Target, an mRNA-degrading endonuclease from Poribacteria bacterium: MVSSTLYSGDYIPVRGDVVEINLDPQQGSEIRKRRPAVVVSSWNFNLRQNIAVVCPITRTVRGIAFEVPIPDGLPVDGVIRVDQVKSLDWGARGVKYLCYLPDEIIDIVSDKIEAIIWGE

Starting nanobody, numbered sequentially along the chain: QVQLVESGGGLVQAGGSLRLSCTASGRSISRYAMAWFRQAPGKERDRVSAINRDGSVTWYHDSVKGRFTISRDNAKNTVYLQMNSLKPEDTAVYYCAAQDVDRRSENSRFHYWGQGTQVTVSS

This is the structural model for those sequences.
Amino acid sequence: MVSSTLYSGDYIPVRGDVVEINLDPQQGSEIRKRRPAVVVSSWNFNLRQNIAVVCPITRTVRGIAFEVPIPDGLPVDGVIRVDQVKSLDWGARGVKYLCYLPDEIIDIVSDKIEAIIWGE
Amino acid sequence: QVQLVESGGGLVQAGGSLRLSCTASGRSISRYAMAWFRQAPGKERDRVSAINRDGSVTWYHDSVKGRFTISRDNAKNTVYLQMNSLKPEDTAVYYCAAQDVDRRSENSRFHYWGQGTQVTVSS
Repeated sequence: MVSSTLYSGDYIPVRGDVVEINLDPQQGSEIRKRRPAVVVSSWNFNLRQNIAVVCPITRTVRGIAFEVPIPDGLPVDGVIRVDQVKSLDWGARGVKYLCYLPDEIIDIVSDKIEAIIWGE
Repeated sequence: QVQLVESGGGLVQAGGSLRLSCTASGRSISRYAMAWFRQAPGKERDRVSAINRDGSVTWYHDSVKGRFTISRDNAKNTVYLQMNSLKPEDTAVYYCAAQDVDRRSENSRFHYWGQGTQVTVSS
């Protein structure tokens, strides 16, 4: 009987999910540099491109406008660093699903990405 | 929750074809992205193909592009894998899997798996 435990290669990132992923520029040379991040790109994009657009989550709070706090009651804590948005090969880096964020939080993150791009 | 049962596996000669079916019960697959995986003895499980909820987006591993076709019939709660021009390298246990991609209706997200169906391709 197949376990209900999610294996890393089986999960395809979904917009709004919080994942554990290696954010190090060099994948595979350092074994344990995995950090939580928010997926902001769609499942269709992530599948077709083998790429995901993510924002890292950190416990280090700088108090800048591009930080979005993680809501209480989730298995991760800290702030989403929208100013550190990046594009990653999620297949090569090993991705593990942790939880998902409320829609209103993802909307705030999306608005801040838009502001970074368009200068709001 | 949802139970997935694969069928259609078997023994086939190289160059032959098989059609795998994966039928769901318990819940409609219309909310799930679906995928086929395969695992040969001593090898890691590989993603073979995937399809989004309405079938408008598909994906194929490079090793099967042009030979395999994924499709779904949500009214029959079934996903298919048409496998043509089969090679001995395609020999594996094939698994159907569902990934919940609907954020608004569940308080947790997890994958569902079938028990697998054996495909053996002889030379």

All structures and outcomes here come from computation rather than experiment.

## Step 1: V57P and R109S

Pairing V57P in CDR2 with R109S in CDR3 gives a predicted loss. Binder Val57 packs against target Asn44 and Arg48, while binder Arg109 lies against target Tyr97 and forms a salt bridge with Asp17. Serine cannot supply that charge, but the variant has no reliable pose, so the cause is uncertain.

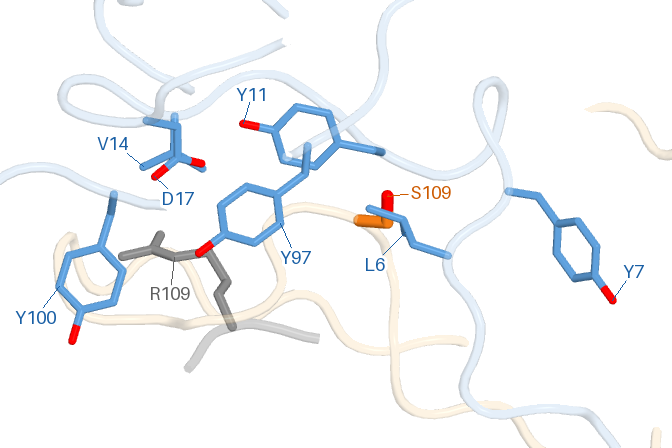
R109S laid onto the earlier pose near target Tyr11, Asp17 and Tyr97, with the old side chain gray, the new one orange and target residues blue. These views use one predicted model apiece and draw its polar contacts as dashes; the text goes by what most predictions agree on, which may be fewer bonds.

## Step 2: V101L and R109Y

With V101L and R109Y, both in CDR3, the nanobody is predicted to bind better. Leucine keeps valine's contact with target Trp43. Tyrosine gives up the salt bridge to target Asp17 but packs against Leu6, Asp10, Tyr11 and Tyr97, a largely hydrophobic patch that plausibly suits a ring.

The pose shifts, and framework Gln39, Glu44 and Arg45 make new contacts at target Tyr7 and Thr5, although binder Gln99 loses a hydrogen bond and Arg103 a salt bridge. This variant becomes the current lead.

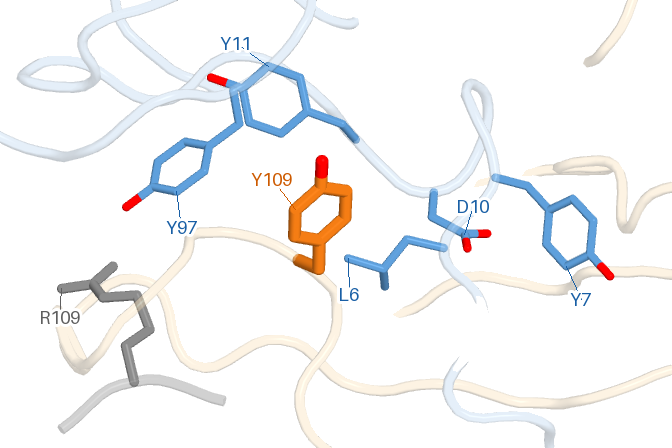
R109Y beside target Leu6, Asp10, Tyr11 and Tyr97, with the old binder laid onto the new pose.

## Step 3: W59Q and R104Y

W59Q in CDR2 and R104Y in CDR3 are together predicted to be deleterious. Glutamine still meets target Leu47, though it offers less hydrophobic surface than tryptophan. Binder Arg104 forms salt bridges with target Asp17 and Asp103 and hydrogen bonds with Gly16 and Tyr100. Uncharged tyrosine keeps none of these, which may explain the loss.

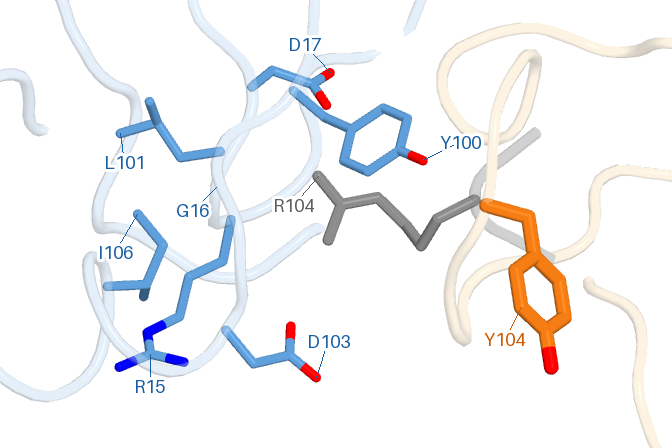
R104Y near target Gly16, Asp17, Tyr100 and Asp103.

## Step 4: A33G and Y109W

Combining A33G in CDR1 with Y109W makes predicted binding weaker. Glycine lacks the methyl group that rests on target Trp43. Tryptophan keeps target Tyr11 and Tyr97 but loses Leu6 and Asp10, so its larger ring may fit the patch less well.

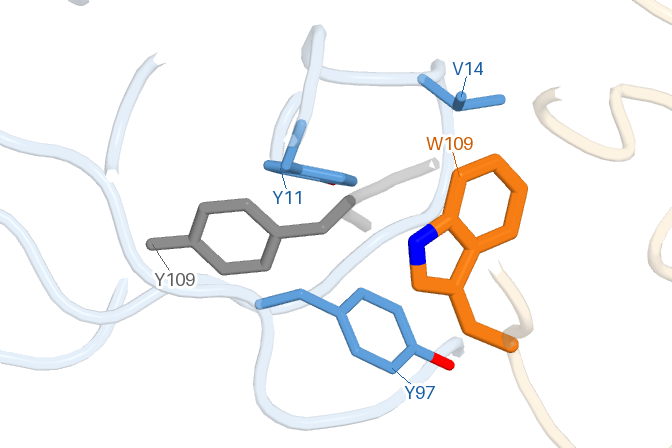
Y109W near target Tyr11, Val14 and Tyr97, with the old binder laid onto the new pose.

## Step 5: V57I and F110H

A large predicted loss follows V57I with F110H in CDR3. Isoleucine adds bulk beside target Asn44 and Arg48, and histidine puts a more polar ring where phenylalanine packs on target Ile12. With no dependable pose for the variant, neither can be singled out.

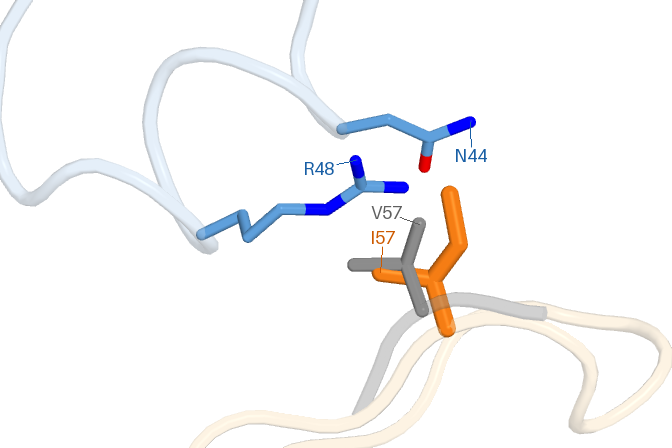
V57I beside target Asn44 and Arg48.

## Step 6: V57A and R104Y

When V57A accompanies R104Y, predicted binding is sharply reduced. The shorter alanine keeps target Arg48 but lets go of Asn44. Binder Tyr104 now packs on target Tyr100, yet again lacks arginine's salt bridges. Both sites lose contacts, and both may contribute.

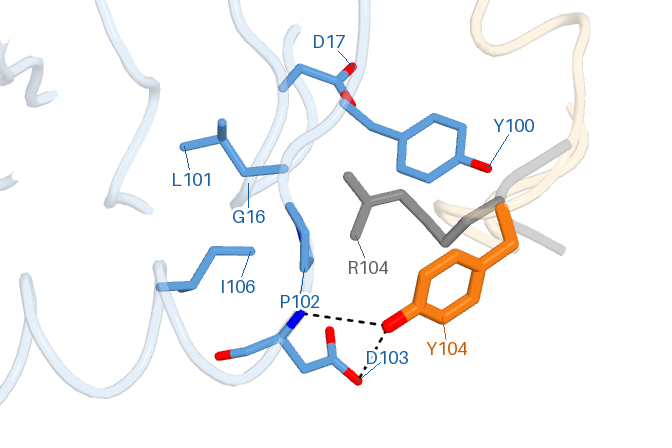
R104Y near target Asp17, Tyr100 and Asp103.

## Step 7: S108T and Y109W

The CDR3 pair S108T and Y109W is predicted to bind worse. Binder Ser108 sits against target Tyr11, Val14 and Tyr97 and hydrogen-bonds to Asp17. Threonine holds no lasting contact, perhaps because its branch is awkward here. Tryptophan once more misses target Leu6 and Asp10.

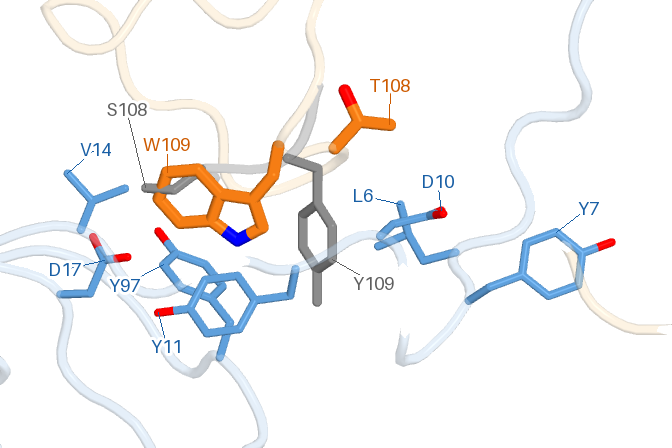
Y109W and S108T among target Leu6, Asp10, Tyr11, Asp17 and Tyr97.

## Step 8: S108D and Y109L

S108D with Y109L is predicted to be strongly deleterious. Binder Asp108 leaves serine's site and only grazes target Ser4, possibly repelled by target Asp17. Leucine retains none of tyrosine's packing. The pose shifts, and the framework contacts gained in step 2 disappear.

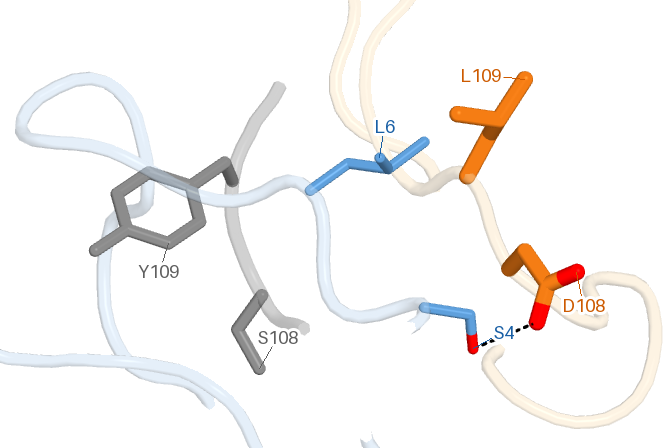
S108D and Y109L with target Ser4 and Leu6, the old binder laid onto the new pose.

## Step 9: S105D and Y109V

Predicted binding is reduced by S105D and Y109V, both in CDR3. Binder Ser105 only brushes target Tyr100, and aspartate makes no stable contact, so little changes there. The likelier cost is valine, which reaches only target Tyr11 in the patch that tyrosine spans.

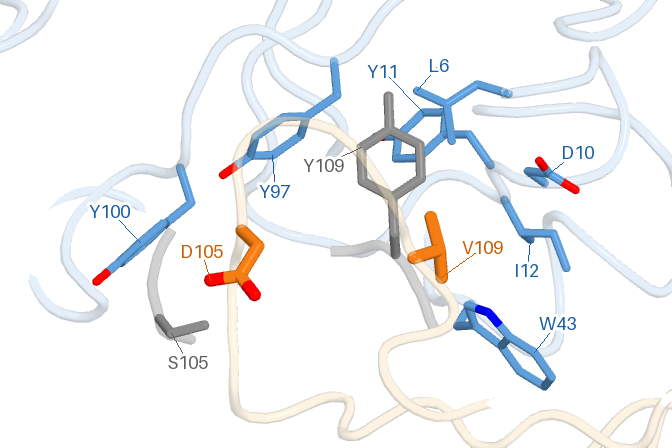
Y109V and S105D near target Leu6, Tyr11, Tyr97 and Tyr100.

## Step 10: A50M and V57S

Two CDR2 mutations, A50M and V57S, bring a large predicted loss. Methionine may crowd target Leu47, where alanine already packs, and serine removes hydrophobic surface facing target Asn44 and Arg48. These ideas remain tentative because the variant cannot be placed with confidence.

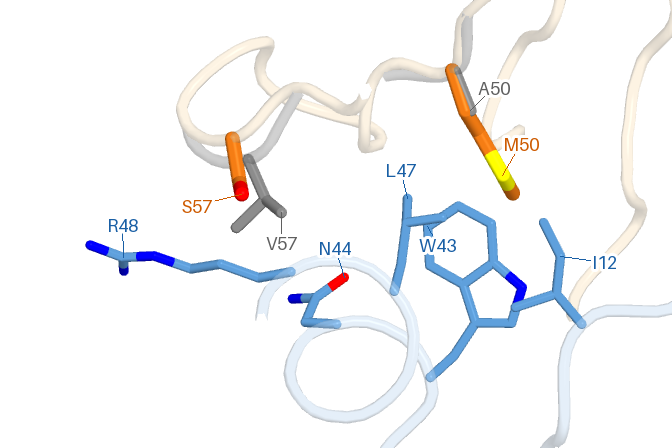
V57S and A50M laid onto the earlier pose near target Asn44, Leu47 and Arg48.

## Step 11: E106R and Y109R

With E106R and Y109R in CDR3, predicted binding is much weaker. Binder residue 106 trades a backbone hydrogen bond to target Tyr97 for packing on Tyr100. The restored Arg109 touches target Tyr11 and Tyr97 but not Leu6 or Asp10. The framework contacts from step 2 also go, suggesting that tyrosine helps support them.

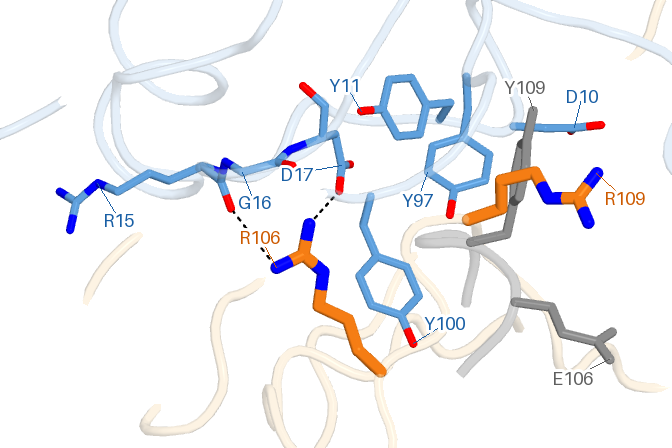
Y109R and E106R near target Tyr11, Asp17, Tyr97 and Tyr100.

## Step 12: W59T and Q99M

The variant carrying W59T and the CDR3 mutation Q99M is predicted to bind worse. Threonine touches target Leu47 and Arg48, and methionine packs on target Trp43, which glutamine only skims. These local gains do not explain the result, though framework contacts with target Asp10 and Tyr7 are lost.

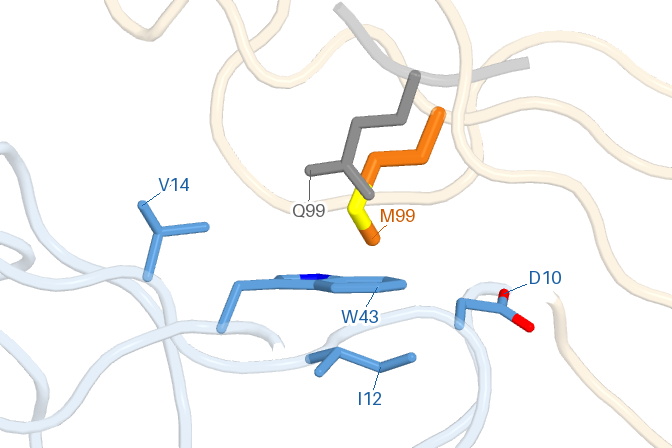
Q99M near target Ile12, Val14 and Trp43.

## Step 13: A33G and N52S

A33G together with N52S in CDR2 yields a predicted gain. Both residues shrink, giving up firm packing on target Trp43 and Asn44, respectively. Elsewhere, binder Gln99 and Phe110 gain hydrogen bonds to the backbone of target Ile12 and Asp10, and framework Phe37 meets target Gly9.

Smaller residues may let the binder settle against this target loop. A33G also appears in step 4, with the opposite outcome, so the credit stays with the pair. Both mutations enter the current lead.

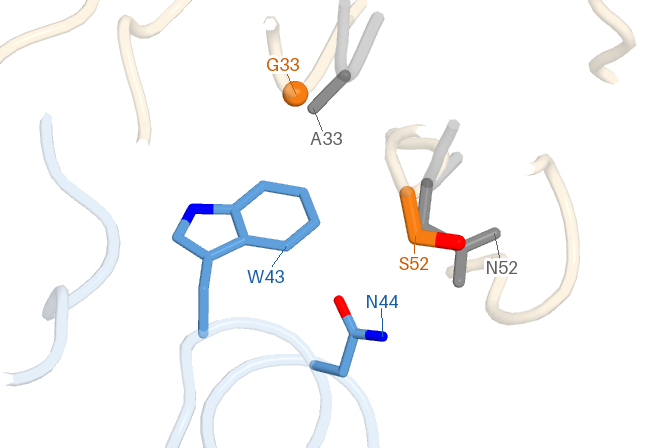
N52S and A33G beside target Trp43 and Asn44.

## Step 14: S52N and Y109V

S52N and Y109V leave the nanobody predicted to bind far worse. The returning asparagine presses on target Trp43, while valine keeps target Leu6 and Tyr11 but loses Asp10 and Tyr97. The new contacts of binder Phe37 and Phe110 vanish too, consistent with a disturbed fit.

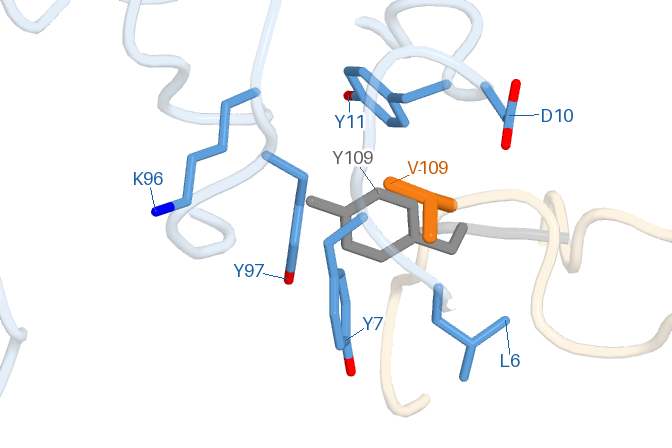
Y109V near target Leu6, Asp10, Tyr11 and Tyr97.

## Step 15: S52G and Y109F

For S52G with Y109F, the predicted loss is large. Glycine, like serine, only grazes target Trp43 and Asn44. Phenylalanine keeps target Tyr11 and Tyr97 but loses Leu6 and Asp10. Tyrosine's hydroxyl may therefore help seat the ring, although added flexibility at binder position 52 could also matter.

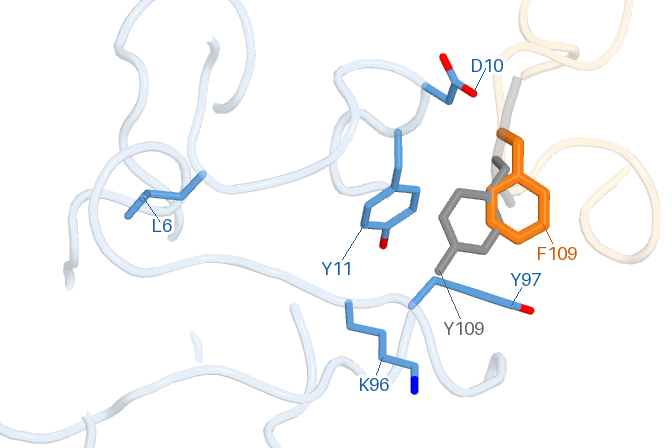
Y109F near target Leu6, Asp10, Tyr11 and Tyr97.

## Step 16: G33P and S108T

Predicted binding is greatly reduced with G33P and S108T. Proline restores packing on target Trp43, and threonine keeps the hydrogen bond to target Asp17 while losing Tyr11. The contacts that binder Phe37, Gln99 and Phe110 gained in step 13 all disappear, so the added bulk may hold the binder away from the target loop.

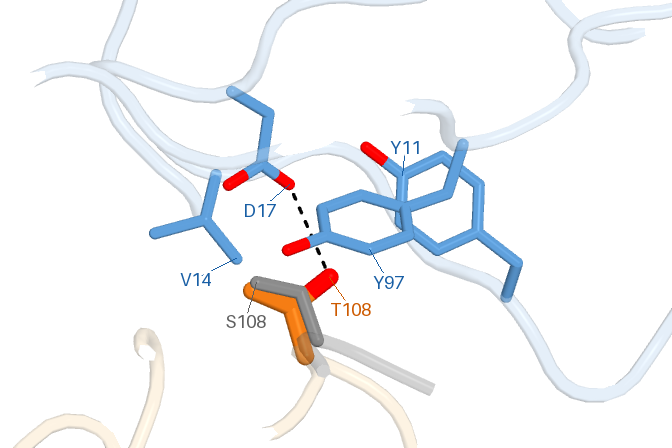
S108T among target Tyr11, Val14, Asp17 and Tyr97.

## Step 17: S56R and V57P

In CDR2, S56R with V57P is predicted to be deleterious. Proline preserves valine's packing on target Asn44 and Arg48. Binder Arg56, however, loses serine's backbone hydrogen bond to target Arg48 and hardly reaches Asn44. Charge repulsion or a backbone constrained by proline could be responsible.

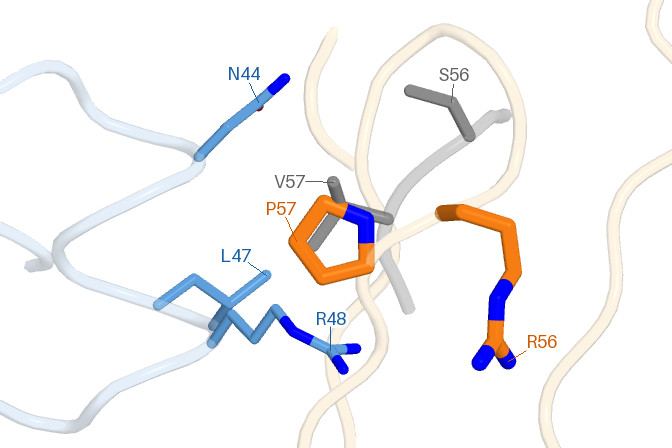
V57P and S56R near target Asn44, Leu47 and Arg48.

## Step 18: S108G and H111I

The CDR3 mutations S108G and H111I are predicted to be beneficial. Glycine drops serine's hydrogen bond to target Asp17 and only skims Tyr11 and Tyr97. Neither histidine nor isoleucine at binder position 111 holds a lasting target contact. The contacts do not explain the gain, though a change in loop shape might. Both mutations are carried forward.

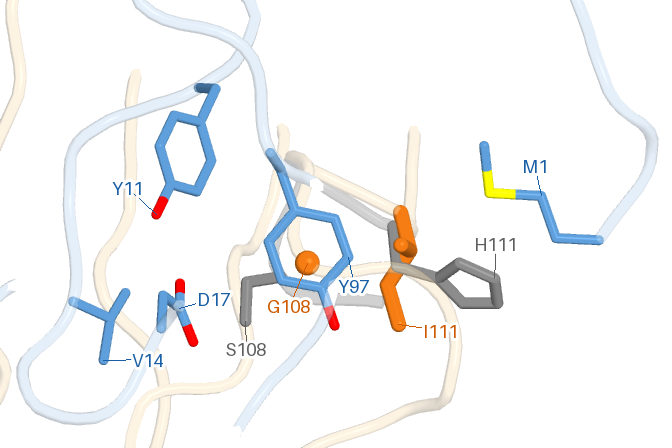
S108G and H111I near target Tyr11, Val14, Asp17 and Tyr97.

## What the target wants

The step 18 variant is the best overall, combining A33G, N52S, V101L, S108G, R109Y and H111I. It is predicted to bind far better than the starting nanobody, and its interface is modelled with confidence.

Final sequence: QVQLVESGGGLVQAGGSLRLSCTASGRSISRYGMAWFRQAPGKERDRVSAISRDGSVTWYHDSVKGRFTISRDNAKNTVYLQMNSLKPEDTAVYYCAAQDLDRRSENGYFIYWGQGTQVTVSS

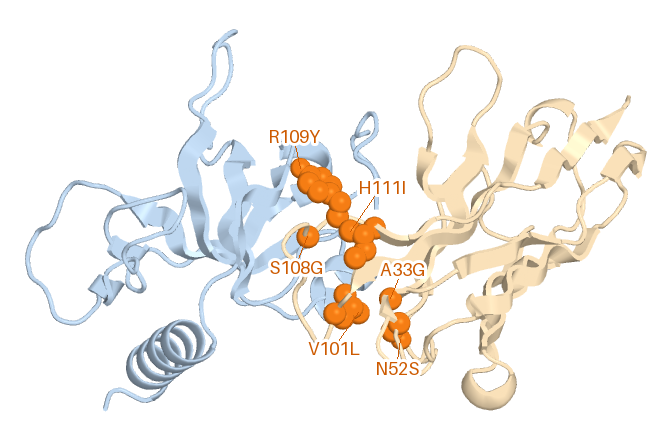
The final complex, with the target pale blue, the binder pale orange and side chains that differ from the start as orange spheres.

Since mutations always come in pairs, preferences at single positions are inferences. Most clearly, the predictions favor tyrosine at binder position 109, packing on target Leu6, Asp10, Tyr11 and Tyr97 and hydrogen-bonding to the Tyr97 backbone. Every replacement loses the Asp10 contact and comes with a predicted loss.

Along target residues 5 to 12, the favored design combines aromatic packing with polar contacts. Binder Phe37, Phe110 and Trp113 gather around target Asp10, which forms a salt bridge with framework Arg45, and framework Glu44 rests on target Tyr7. Binder Arg45, Arg47, Gln99 and Phe110 all hydrogen-bond to this loop's backbone.

At the target helix, the predictions favor hydrophobic partners: binder Leu101 on Trp43, Ala50 and Trp59 on Leu47, and Val57 on Asn44 and Arg48, with binder Ser56 adding a backbone hydrogen bond to Arg48. They also favor small residues at binder positions 33, 52 and 108, namely glycine, serine and glycine.

The changes to avoid are those that accompany predicted losses: replacing binder Tyr109, Val57 or Trp59, putting threonine or aspartate at 108 or proline at 33, and exchanging Arg104 for tyrosine, even though Arg104 is not among the final design's contacts.